Mutating a nanobody against an Hpt domain-containing protein

The target was the Hpt domain-containing protein of Candidatus Kryptonium thompsoni.

Target sequence: MGDIPADEWKKLIKFFIDTAEEKVNQMKKALETKDLKVIQLYAHQLKGSGEAFGFQEITEISELIEQKCILDSCSDDELCKMIQKLSDTIEKFKSRYIN

Starting nanobody, numbered sequentially along the chain: DVQLVESGGGLVHPGGSLRLSCAASGRTSSITEVGWFRQAPGKDREFVAAINLSLRISYYADSVQGRFTISRDNDKNSVYLQMNSLKPEDTAVYYCAAATSGPTDGSPDEFDYWGRGTQVTVSS

Every structure and outcome here came from prediction, and no binding was measured.

1. For P103W, the prediction was much weaker binding. The binder's P103, in CDR3, had nestled against target I13, F53, G54 and F55, with its backbone hydrogen-bonded to target Y97. Tryptophan left no reliable model of the complex, perhaps because this largely hydrophobic site suited a compact, rigid ring.

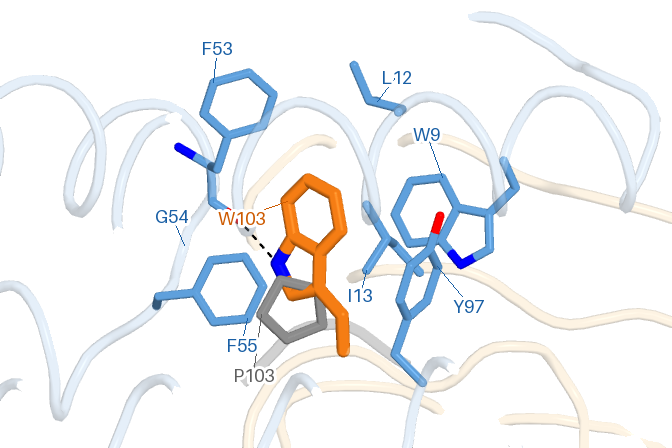
P103W is shown near target I13, F53, F55 and Y97, with the old side chain gray, the new one orange and target residues blue. In every panel, a dashed line is a polar contact in that particular model; the discussion ignores those that don't recur across predictions.

2. With I57A and P103Q together, binding would probably be severely compromised. I57, in CDR2, had rested against target M1, I4 and W9. Alanine shortened that side chain while glutamine made position 103 polar. The binder could not be placed with confidence, and the two effects could not be separated.

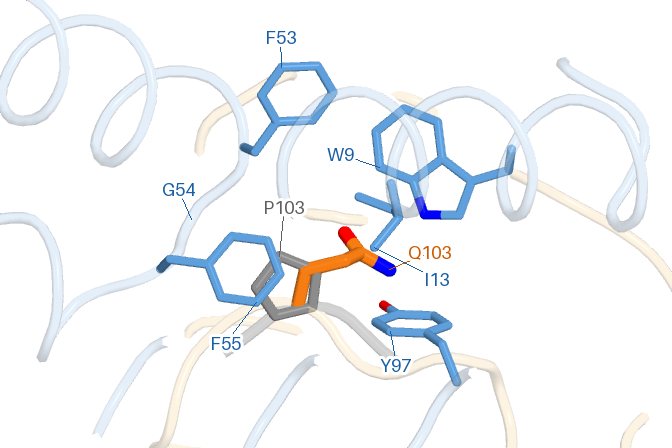
P103Q is shown with target I13, F53, F55 and Y97.

3. Against the working design, still the starting nanobody, P103L was predicted to bind far worse. Leucine kept the position hydrophobic, yet no dependable binding arrangement emerged. Hydrophobicity alone was apparently insufficient.

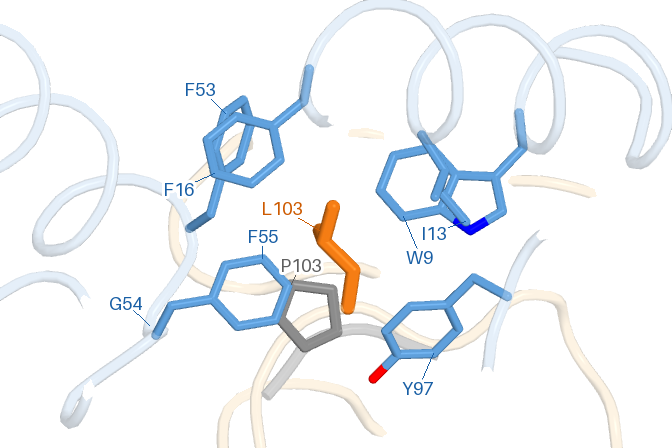
P103L is shown with target I13, F16, F53 and F55.

4. Carrying P103V, the binder was expected to bind much less strongly. Valine was close to proline in size, but the complex was again uncertain. The substitutions collectively suggested that proline's shape, or its restraint of the CDR3 backbone, mattered.

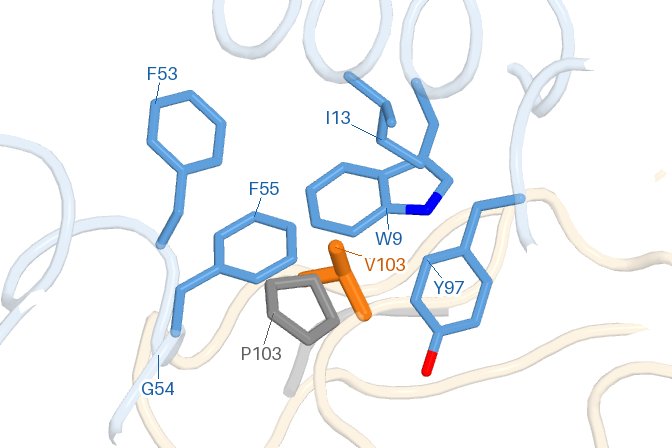
P103V is shown with target I13, F53, F55 and Y97.

5. D105G was predicted to be highly detrimental to binding. D105, in CDR3, had lain against target K10 and Y97, and no trustworthy complex remained with glycine. The aspartate's fit beside the positive lysine may have helped hold the loop in place.

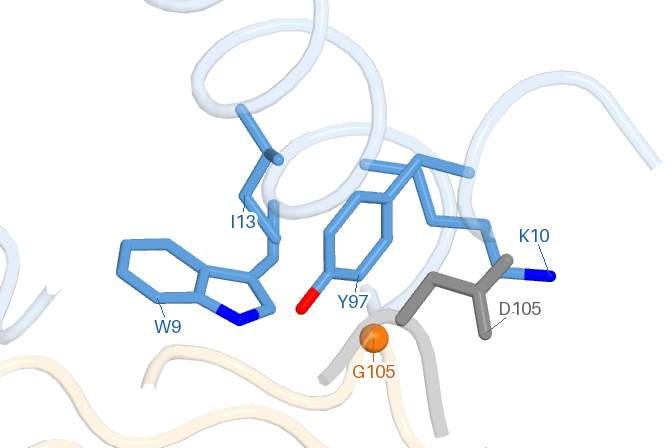
D105G is shown with target K10, I13 and Y97.

6. For S54Y with Y59R, both in CDR2, the prediction was weaker binding. Where S54 had only grazed the target, tyrosine contacted target F53 and G54 and hydrogen-bonded to Q56. Arginine at 59 still met target W9, but lost Y59's hydrogen bond to it and the contacts with I4 and A6. The binder's N52 and Y60 also lost hydrogen bonds to the target backbone. Gains here and elsewhere apparently could not offset these losses.

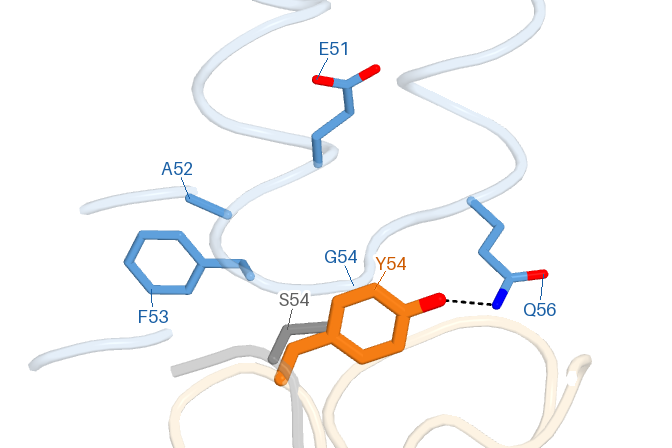
S54Y is shown with target F53, G54 and Q56.

7. With S54G and S58V, binding would probably be about unchanged, and neither was kept. Position 54 remained peripheral, and the binder's L55 gained a backbone hydrogen bond to target A52. Valine at 58 preserved serine's hydrogen bonds to target G2 and I4, which joined backbone to backbone and needed no hydroxyl group.

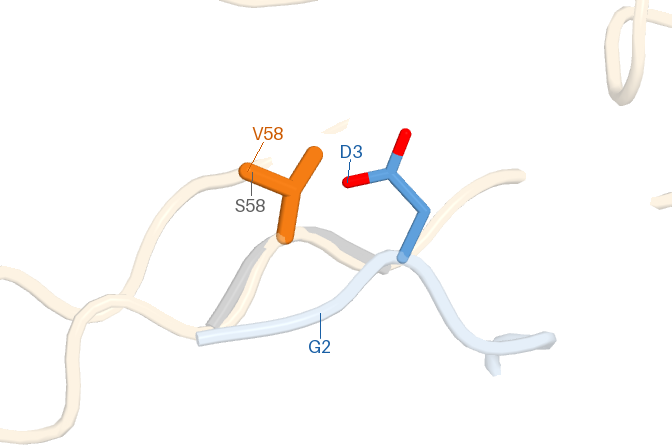
S58V is shown with target G2 and D3.

8. Compared with the working design, E33D with S101R was predicted to bind better, and both were carried forward. Position 33, in CDR1, only brushed target W9 before and after. In CDR3, S101 had made little contact, whereas R101 hydrogen-bonded through its backbone to target R96. That bond may have helped, although it came with neighbouring positive charges and the binder's Y59 and P103 lost contact with target I4 and F53, respectively. Neither mutation was tested alone.

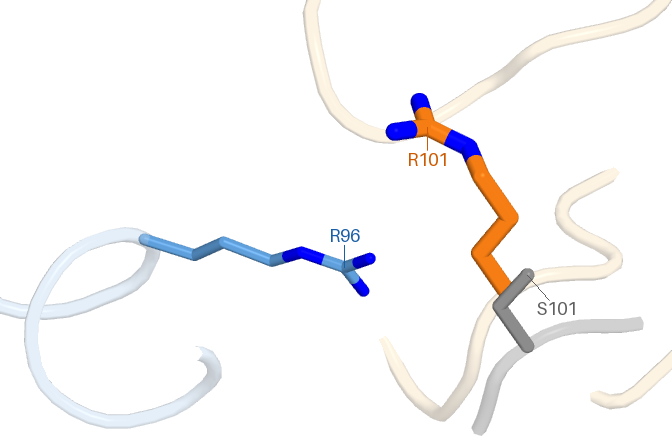
S101R is shown with target R96.

9. Carrying S58W and D105E, the binder was expected to bind far less strongly. No convincing complex was obtained. Tryptophan added bulk where the backbone had paired with target G2 and I4, while glutamate kept the charge beside target K10 but lengthened the side chain. Either could have been responsible.

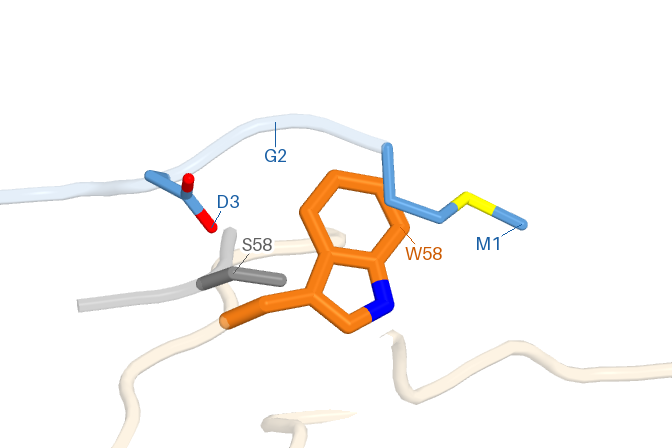
S58W is shown with target M1, G2 and D3.

10. L55M, in CDR2, was predicted to benefit binding and joined the working design. Methionine retained leucine's contacts with target W9, A52 and F53 and added a backbone hydrogen bond to A52. An unbranched side chain may have let the loop settle more comfortably. The same bond had appeared in round 7 without a net gain, so it was probably not the whole explanation.

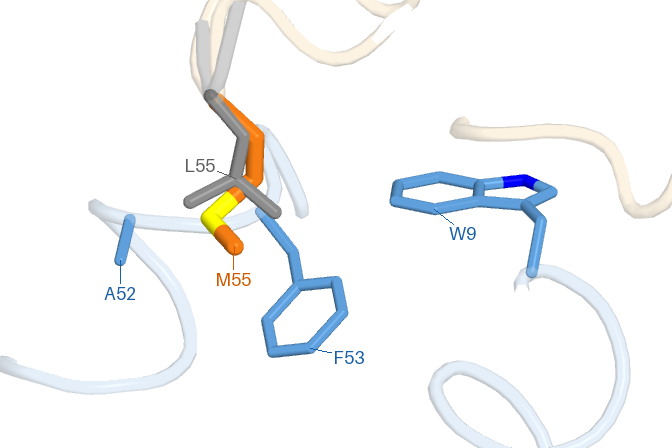
L55M is shown with target W9, A52 and F53.

11. For M55A with E110N, the prediction was stronger binding, and both were kept. Alanine gave up methionine's side-chain contacts but held the backbone bond to target A52, and the binder's S54 now met target F53. In CDR3, N110 exchanged glutamate's salt bridge with target R96 for side-chain and backbone hydrogen bonds to it. The binder's G102 also bonded to R96, and R101's charge no longer lay near it. This network plausibly helped, though neither mutation could be credited alone.

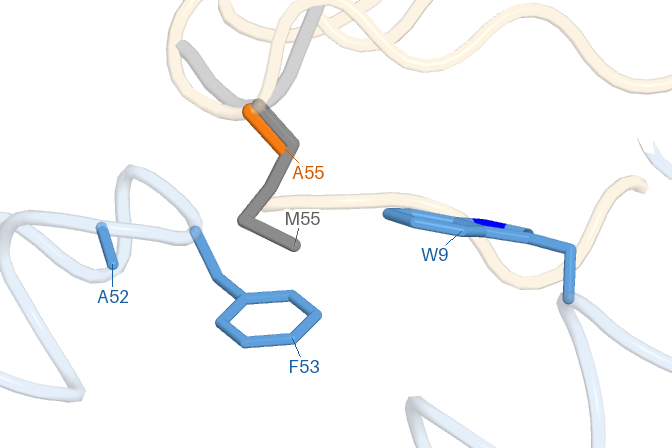
M55A is shown with target W9, A52 and F53.

12. With S58T and G102V, binding would probably be badly compromised. The model could not settle on a complex. Position 58 had accepted similarly shaped valine in round 7, which made G102V the likelier cause, though it was not isolated. Glycine may have allowed the loop conformation that bonded its backbone to target R96.

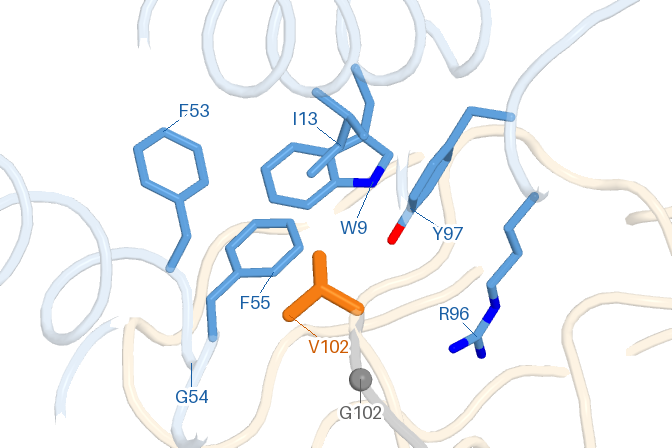
G102V is laid onto the earlier design's pose, with target F55, R96 and Y97.

13. Relative to the working design, N52R was predicted to bind far worse. In CDR2, arginine kept asparagine's contact with target W9 and its hydrogen bond to the F53 backbone, and also reached target G54. However, the binder's A55 lost its bond to target A52, S54 left target F53, and P103 traded target G54 for F93. The longer side chain seemed to unsettle its neighbours.

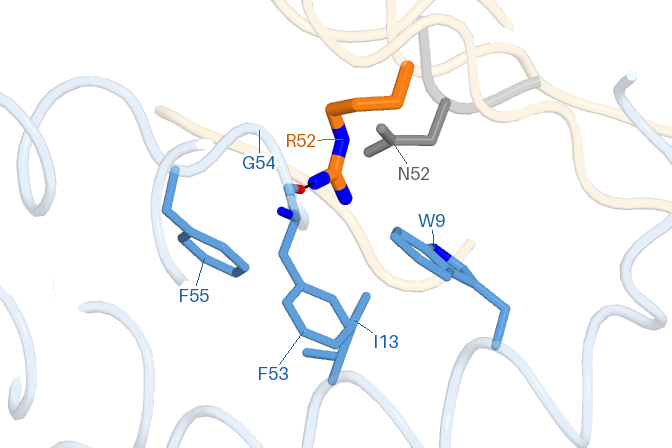
N52R is shown with target W9, F53 and G54.

14. Carrying A55P and Y59S, the binder was expected to bind much less strongly. Proline touched target A52 but lost the backbone hydrogen bond, consistent with its lack of an amide hydrogen. Serine at 59 kept contact with target W9 but not A6. The binder's N52 also lost its hold on target W9 and F53. Either mutation could have disturbed CDR2.

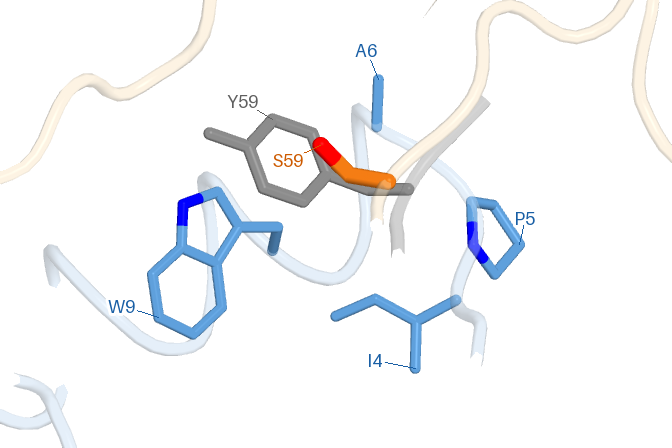
Y59S is shown with target I4, A6 and W9.

15. N52H with N110Q was predicted to be strongly detrimental to binding. Histidine stayed against target W9 but lost the hydrogen bond to F53, and the binder's A55 again lost its backbone bond. Glutamine reached target Y97 and bonded to the R96 backbone, but its own backbone bond disappeared, as did that of the binder's R101. A new salt bridge from D105 to target K10 apparently could not compensate.

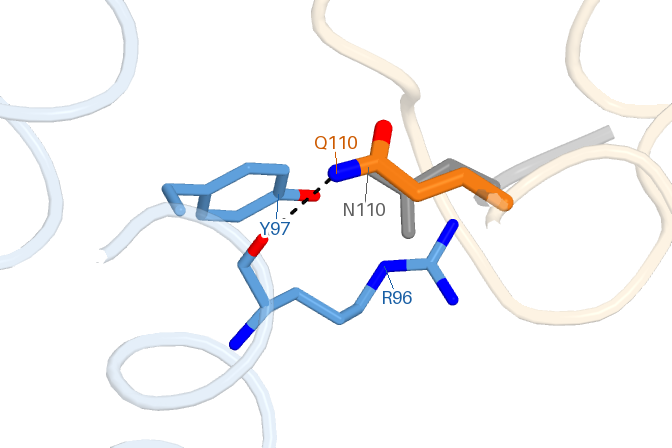
N110Q is shown with target R96 and Y97.

16. For G102D with N110R, the prediction was far weaker binding. Both positions lost their hydrogen bonds to target R96, and the binder shifted, breaking CDR2's bonds to target A52 and F53. Aspartate may have constrained the loop, or arginine may have been repelled by R96.

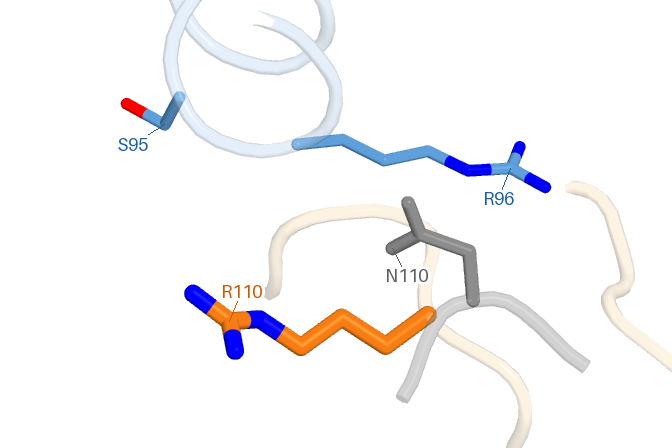
N110R is shown with target S95 and R96.

The best design came from round 11 and differed from the start by E33D, L55A, S101R and E110N. It was predicted to bind far better, with a confidently modelled interface.

Final sequence: DVQLVESGGGLVHPGGSLRLSCAASGRTSSITDVGWFRQAPGKDREFVAAINLSARISYYADSVQGRFTISRDNDKNSVYLQMNSLKPEDTAVYYCAAATRGPTDGSPDNFDYWGRGTQVTVSS

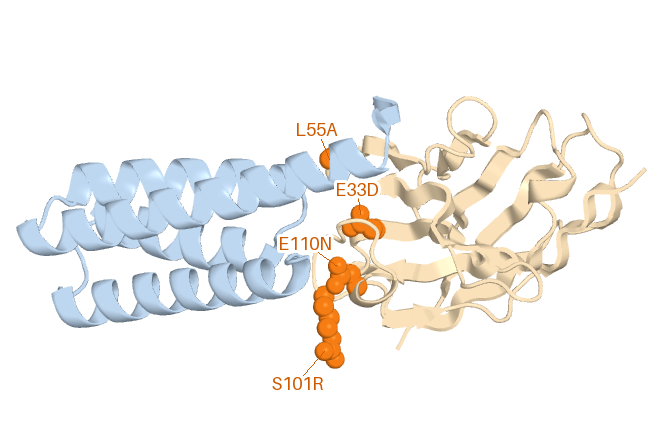
The final complex is shown with the target pale blue, the binder pale orange and side chains that differ from the start as orange spheres.

The predictions favored a binder that paired the backbone of S58 and Y60 with the target's N-terminal residues and surrounded target W9 with N52, hydrophobic I57 and aromatic Y59. Position 52 suited a short, polar side chain bonded to the target's F53 backbone. Position 55 needed no bulk, and alanine served with its backbone bonded to target A52.

In CDR3, they favored proline at 103 against target G54 and F55, aspartate at 105 beside target K10 and Y97, and hydrogen bonds to target R96 from the backbones of R101 and G102 and from a short, neutral N110. They argued against replacing P103, removing D105's side chain or enlarging N52. With less certainty, because these mutations came in pairs, they also disfavored proline at 55, losing the ring at 59, bulk at 58, any side chain at 102, and glutamine or arginine at 110.